Client: The target is secondary thiamine-phosphate synthase enzyme: MQLELETKPGIHIVDITPQARGLQAARLGVAEGFVNILSRHTTTAIAINECEARLLDDIRQFLRKLAPPNEPYLHNDLQYREAPPDWPGGWEAAAQEPENAHSHLLSMVLGNSETVPITGGRLALGTWQSVMLVELDGARTRTVGVQVVGTQEGNS

The starting minibinder is: DLEEKIKKVLKEYIKGKSEKEFFDESSNKVYDELDKAGVFSKDNFNLFVRKYKKKLKGGKVKLIIELEIYPKKGGKKKESTKITAEKEVEED

Folding the sequences together gives this model.
Amino acid sequence: MQLELETKPGIHIVDITPQARGLQAARLGVAEGFVNILSRHTTTAIAINECEARLLDDIRQFLRKLAPPNEPYLHNDLQYREAPPDWPGGWEAAAQEPENAHSHLLSMVLGNSETVPITGGRLALGTWQSVMLVELDGARTRTVGVQVVGTQEGNS
Amino acid sequence: DLEEKIKKVLKEYIKGKSEKEFFDESSNKVYDELDKAGVFSKDNFNLFVRKYKKKLKGGKVKLIIELEIYPKKGGKKKESTKITAEKEVEED
Repeated sequence: MQLELETKPGIHIVDITPQARGLQAARLGVAEGFVNILSRHTTTAIAINECEARLLDDIRQFLRKLAPPNEPYLHNDLQYREAPPDWPGGWEAAAQEPENAHSHLLSMVLGNSETVPITGGRLALGTWQSVMLVELDGARTRTVGVQVVGTQEGNS
Repeated sequence: DLEEKIKKVLKEYIKGKSEKEFFDESSNKVYDELDKAGVFSKDNFNLFVRKYKKKLKGGKVKLIIELEIYPKKGGKKKESTKITAEKEVEED
């Protein structure tokens, strides 16, 4: 199962808890198990944290400080990199892509996958926990994989 | 041109807000308003909104919203551009 999301420019933090619950509930009869949530992009992250307006702003400031976009990252030296296979328009088109090495670094630090237990047929999230997609290189179309693993109710 | 559009968005965003209202709303709203105003061409900029305050005498605070812009292309040591709007309000 998967989600497709249109993200906004900059660092865009999206609460995807409702969508994760919806996809988990669509897997009927799973009483005990887990959900794995993976963002399928190297410039995004999956985080479980409090989805609170002031904290989200603090997170953006923290991430901006952690990997500033205007540093001389080697990944941004496109002339020294091998072109990805089947790049649309060839390597010349690839050279028009944004300089986003900082977004890759942030993705690695935050992680792009989370696992949430299923207990009593529900995601076992605490009161203050939201599952969030963290866009680090927006605006883009993003794919988030959601996989439900577990046992069905034996005698429903 | 672009800086003028951004400044207008930031001024409108801060207008009429108390200290509590200003900080209780996520900066996602600012990005939405910038997008509506046509500030973005998709991959042109790295953007960072910062909201903060400075305490003033007499139970007042200065609310400050700042957009920091880095070009996504055009060099590794290029300085950012900072565009701000501010307002004095009563401290909550």

Consultant: All structures and binding effects here are computed estimates, untested by experiment.

Client: The starting binder has no reliable pose, so its loop residue Tyr70 has no assignable contacts. Would p.Tyr70Phe strengthen binding?

Consultant: No, predicted binding stays about the same. Removing the hydroxyl leaves the pose uncertain, and the start remains the parent sequence.

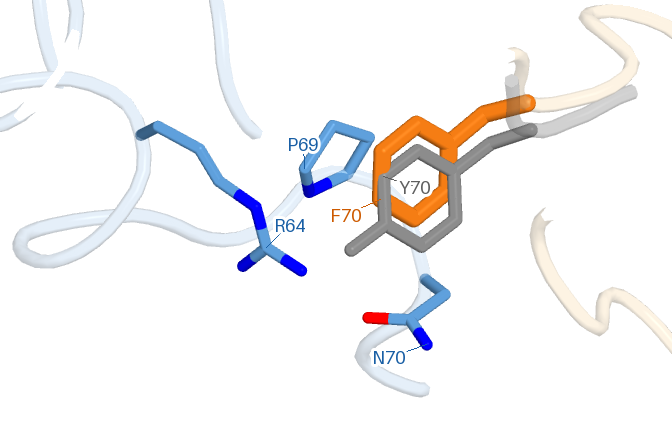
p.Tyr70Phe near target Arg64, Pro69 and Asn70, with the old side chain gray, the new orange and target residues blue. These views use one predicted model apiece and draw its polar contacts as dashes; a bond that most other predictions lack is treated as absent in the text.

Client: Binder helix residues Phe23 and Tyr31 also lack clear partners. True or false: p.Phe23Leu/p.Tyr31Asn changes binding very little.

Consultant: False; predicted binding deteriorates. Two aromatic rings go, but without a dependable pose, contacts cannot explain the loss.

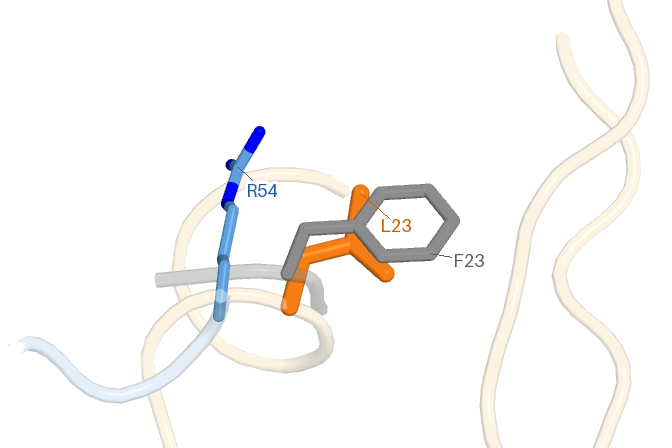
p.Phe23Leu beside target Arg54.

Client: Does p.Ser26Asn/p.Tyr31Ile/p.Phe48Lys, at loop, helix and strand positions with no settled contacts, improve or worsen binding?

Consultant: It worsens predicted binding. The pose stays unresolved, and no single swap can be blamed.

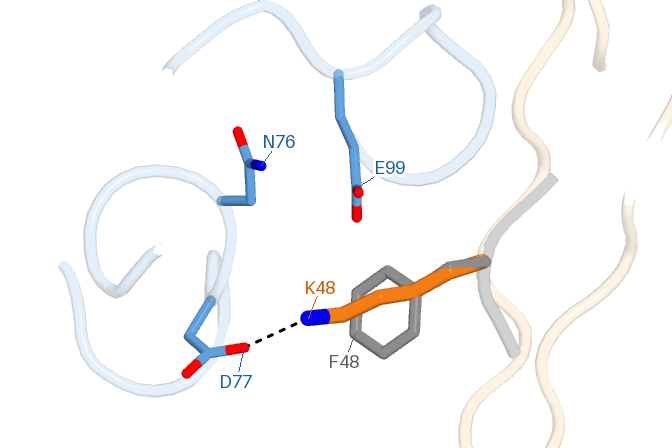
p.Phe48Lys near target Asn76, Asp77 and Glu99, with the old binder overlaid on the new pose.

Client: If that same binder carried only p.Ser26Asn, would binding get stronger?

Consultant: Yes, it is predicted to get far stronger, and this becomes the parent sequence. A defined pose appears, with Asn26 just grazing target Ile13, Ala53, Leu56 and Asp57. Such light contact hardly explains the gain; asparagine may shape the turn into the next helix. The previous variant's other swaps apparently mask this benefit.

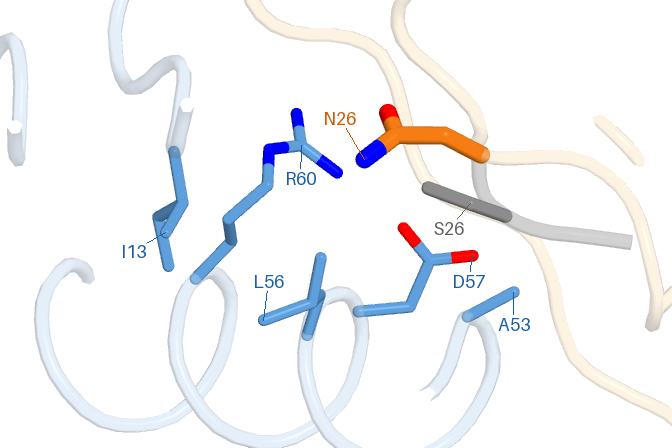
p.Ser26Asn near target Ile13, Ala53, Leu56 and Asp57.

Client: In the binder's loops, Asn46 has no steady partner, while Lys73 hydrogen-bonds to target Gln96 and the Ala95 backbone. True or false: p.Asn46Tyr/p.Lys73Gln makes little difference.

Consultant: False; modelled binding deteriorates sharply, and the pose becomes uncertain. Added bulk at 46, lost lysine contacts or their combination could be responsible.

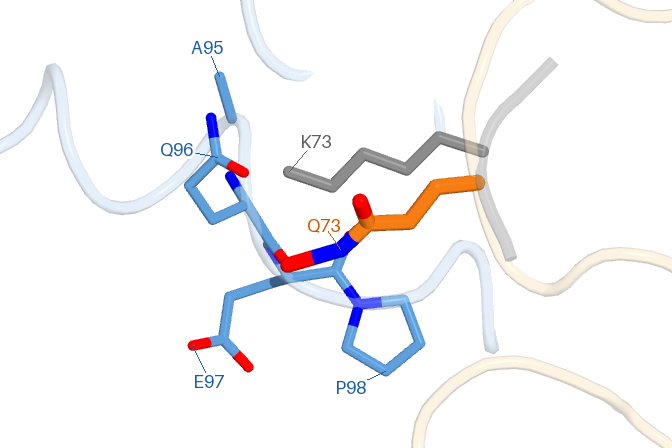
p.Lys73Gln near target Ala95, Gln96 and Glu97.

Client: Binder loop residue Lys72 shares a backbone hydrogen bond with target Glu99. Binder Lys78 forms a salt bridge with that glutamate and rests against target Asn70. Does p.Lys72Asp/p.Lys78Asn help or hurt?

Consultant: It hurts predicted binding, and the pose shifts. Asp72 meets target Pro98 and bonds to the Glu99 backbone, but brings like charges together. Asn78 loses the salt bridge and only brushes Asn70. Making this loop more negative probably suits its acidic neighbor poorly.

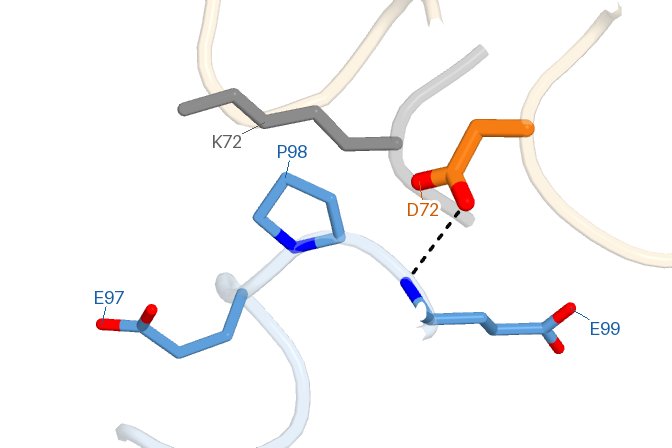
p.Lys72Asp beside target Glu97, Pro98 and Glu99.

Client: Binder loop residues Glu25 and Asn26 both lightly touch target Ala53 and Asp57. Would p.Glu25Gln/p.Asn26His strengthen binding?

Consultant: No, it is expected to weaken greatly, with no reliable pose left. That fits a structural role for Asn26, although the swap at 25 may contribute.

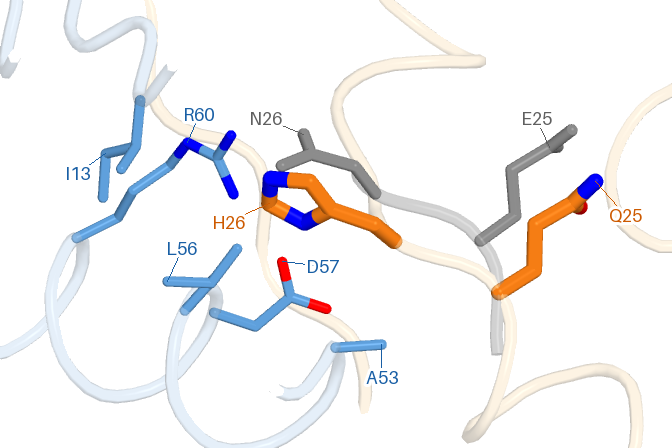
p.Glu25Gln/p.Asn26His near target Ile13, Ala53 and Asp57.

Client: True or false: p.Lys73Gln alone, replacing the lysine bonded to target Ala95 and Gln96, changes binding very little.

Consultant: True, in the prediction, so the parent sequence stays. Gln73 lies against target Glu97 instead, suggesting those bonds are dispensable. The earlier loss with p.Asn46Tyr/p.Lys73Gln therefore points to Tyr46 in that setting, or to the pairing.

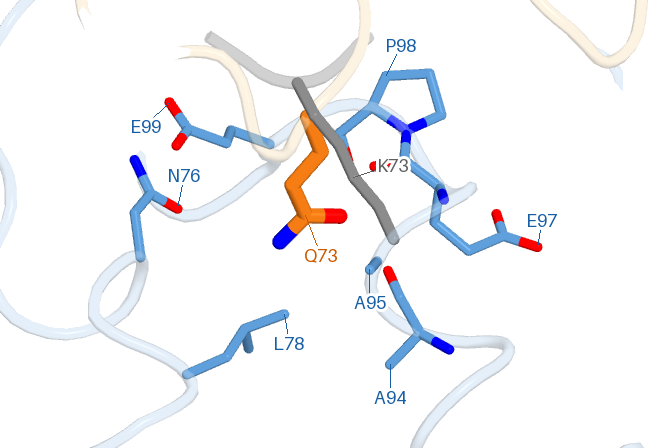
p.Lys73Gln near target Ala95, Glu97 and Glu99.

Client: On one binder helix, Ser27 hydrogen-bonds to target Asp57 through both backbone and side chain, and Asp32 forms a salt bridge with target Lys8. Does p.Ser27Gln/p.Asp32Ala improve or worsen binding?

Consultant: It worsens predicted binding greatly, leaving no clear pose. Alanine cannot make the salt bridge, and glutamine may be too long to replace serine.

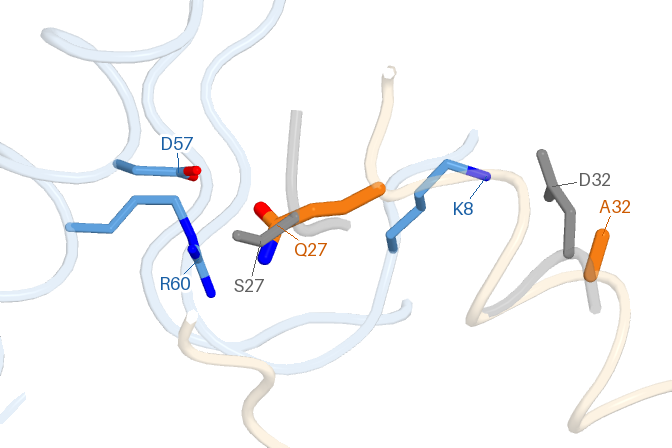
p.Ser27Gln/p.Asp32Ala overlaid on the earlier pose, with target Lys8, Asp57 and Arg60.

Client: Binder strand residue Phe48 sits against target Ile11, Arg60 and Arg64. Would p.Phe48Asn make binding stronger?

Consultant: No, computed binding weakens instead. Asn48 hydrogen-bonds to target Gln61 and still touches Arg64, but binder Glu68 loses its salt bridge to that arginine. In this parent sequence, new polar contacts apparently fail to repay the lost packing.

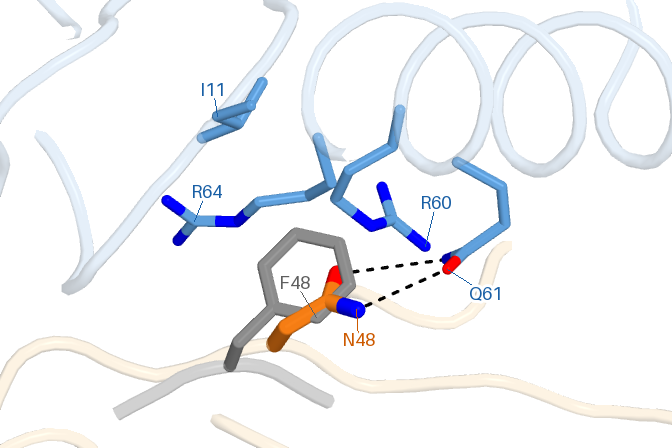
p.Phe48Asn among target Ile11, Arg60, Gln61 and Arg64.

Client: True or false: p.Ser27Arg, replacing the serine bonded to target Asp57, has little effect.

Consultant: False; predicted binding deteriorates severely, and no dependable pose remains. Although arginine offers the opposite charge to Asp57, both long replacements at 27 accompany large losses, suggesting that small size matters more.

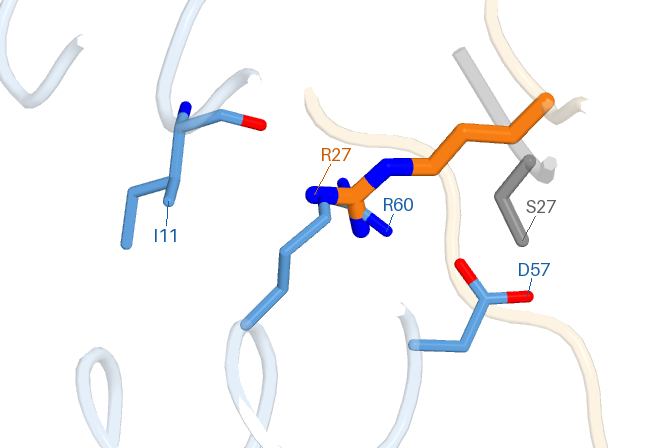
p.Ser27Arg overlaid on the earlier pose, with target Ile11, Asp57 and Arg60.

Client: Does p.Phe48Trp, enlarging the ring that meets target Ile11, Arg60 and Arg64, improve or worsen binding?

Consultant: It worsens modelled binding. Trp48 keeps target Ile11 and Arg64 but trades Arg60 for Pro69, and binder Val49 loses its backbone bond to Arg60. The larger ring may displace the strand.

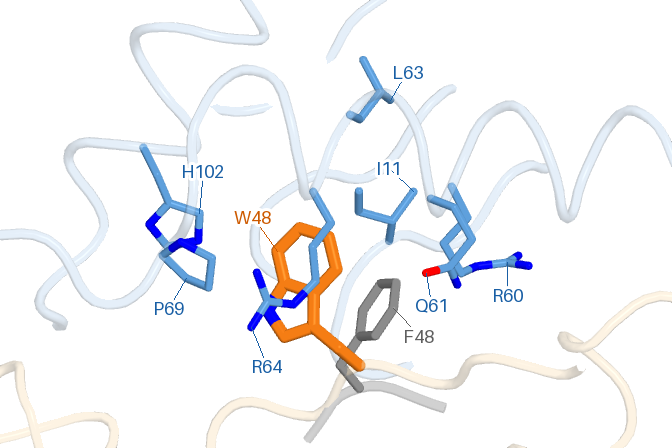
p.Phe48Trp among target Ile11, Arg60, Arg64 and Pro69.

Client: Binder Asn46 still lacks a steady partner, and its loop neighbor Leu47 leans on target Pro9. Would p.Asn46Tyr/p.Leu47Pro strengthen binding?

Consultant: Yes, predicted binding gets stronger, making this the parent sequence. Tyr46 fits against target His102 and Asp137, hydrogen-bonding to the latter, while Pro47 covers target Pro9 and Gly10. Given tyrosine's earlier showing, proline may restrain the loop so the ring fits, though neither swap is tested alone.

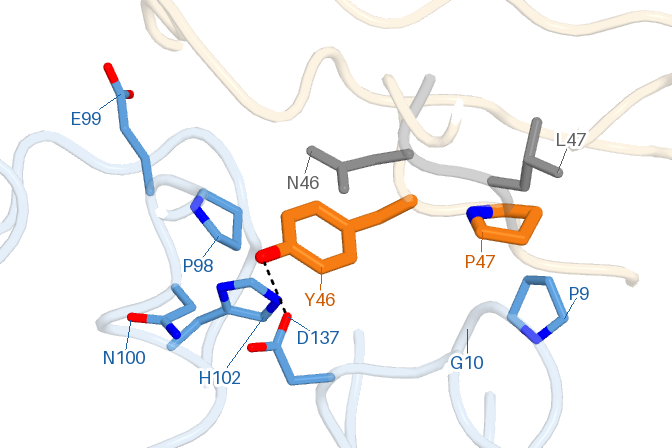
p.Asn46Tyr/p.Leu47Pro near target Pro9, Gly10, His102 and Asp137.

Client: With Tyr46 on target His102 and Asp137, binder strand residue Arg50 touches target Gln61. True or false: p.Tyr46Arg/p.Arg50Lys changes binding very little.

Consultant: False; computed binding deteriorates. Arg46 retains target His102, forms a salt bridge with Asp137 and bonds to the Glu99 backbone, while Lys50 still touches Gln61. Tyrosine's ring may fit better, but the swap at 50 and contacts lost elsewhere could also matter.

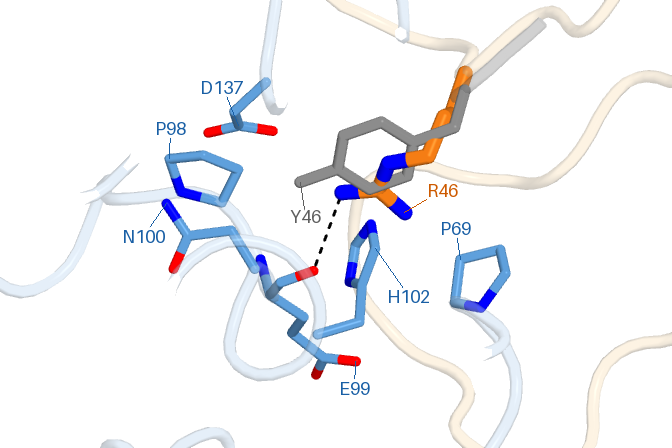
p.Tyr46Arg near target Glu99, His102 and Asp137.

Client: Binder strand residue Lys51 skims target Asp57, and binder Lys78 now only grazes target Asn70. Does p.Lys51Glu/p.Lys78Gly improve or worsen binding?

Consultant: It makes predicted binding far worse. Glu51 puts negative charge near Asp57, while Gly78 still grazes Asn70. Repulsion and a floppier loop are both plausible causes.

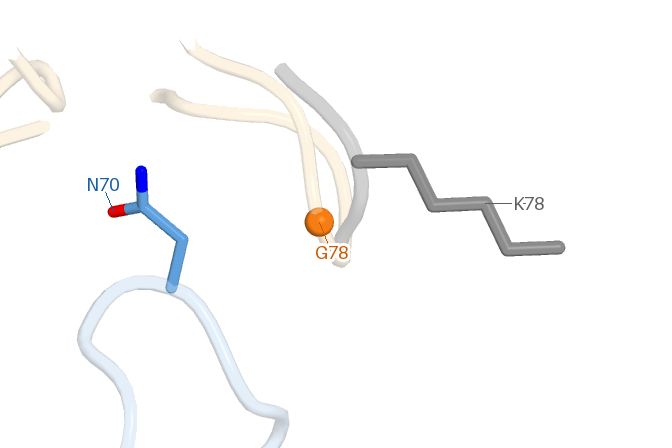
p.Lys78Gly beside target Asn70.

Client: Binder loop residue Phe45 has no stable contact, Phe48 meets target Ile11, Arg64 and Pro69, and Lys73 bonds to target Gln96. Would p.Phe45Arg/p.Phe48Asn/p.Lys73Gln strengthen binding?

Consultant: Yes, it is predicted to get stronger, and these swaps are kept. Arg45 forms a salt bridge with target Asp137, bonds to the backbones of Asp137 and Gly138, rests on Pro98 and pairs backbone to backbone with Gly10, despite nearby target Arg140. Asn48 bonds to target Gln61 and touches Arg64. Gln73 meets target Asn70, and its backbone bonds to Glu99.

Arg45 plausibly drives the gain, since the other swaps are unfavorable or neutral alone. However, those comparisons use an earlier parent sequence, and no variant isolates Arg45.

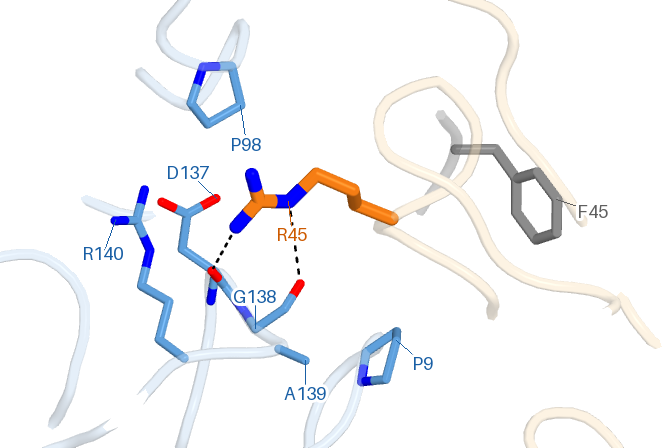
p.Phe45Arg near target Pro98, Asp137, Gly138 and Arg140.

Client: Which design is best overall?

Consultant: That last variant, predicted to bind far better than the start, carries p.Ser26Asn/p.Phe45Arg/p.Asn46Tyr/p.Leu47Pro/p.Phe48Asn/p.Lys73Gln. Its sequence is: DLEEKIKKVLKEYIKGKSEKEFFDENSNKVYDELDKAGVFSKDNRYPNVRKYKKKLKGGKVKLIIELEIYPKQGGKKKESTKITAEKEVEED

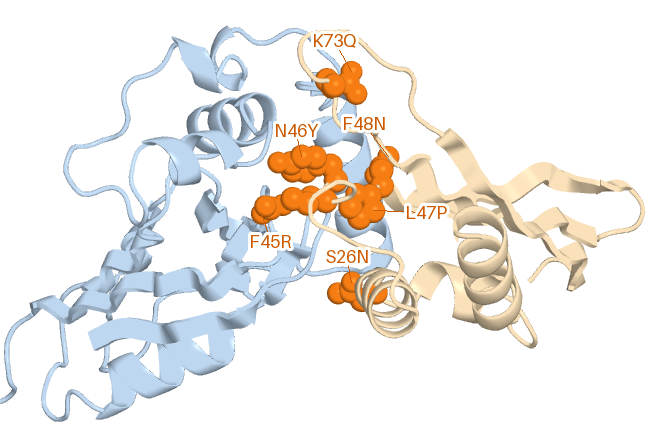
The final complex, with the target pale blue, the binder pale orange and side chains that differ from the start as orange spheres.

Client: What does this target want from a binder?

Consultant: The predictions favor a binder loop with arginine at 45 and tyrosine at 46 converging on target Asp137, and proline at 47 against target Pro9 and Gly10. They also favor asparagine at binder position 26, the one individually isolated gain, and a small hydrogen-bonding serine at 27 facing target Asp57. Binder Asp24, Asp35 and Lys77 add salt bridges to target Arg54, Lys8 and Glu71 respectively, though no variant probes them.

Binder position 48 seems to depend on context: phenylalanine beats tryptophan and asparagine in single swaps, yet the best design uses asparagine against target Gln61. The predictions discourage long side chains at 27 and, less certainly because those swaps come in pairs, added acidic residues near target Asp57 or Glu99.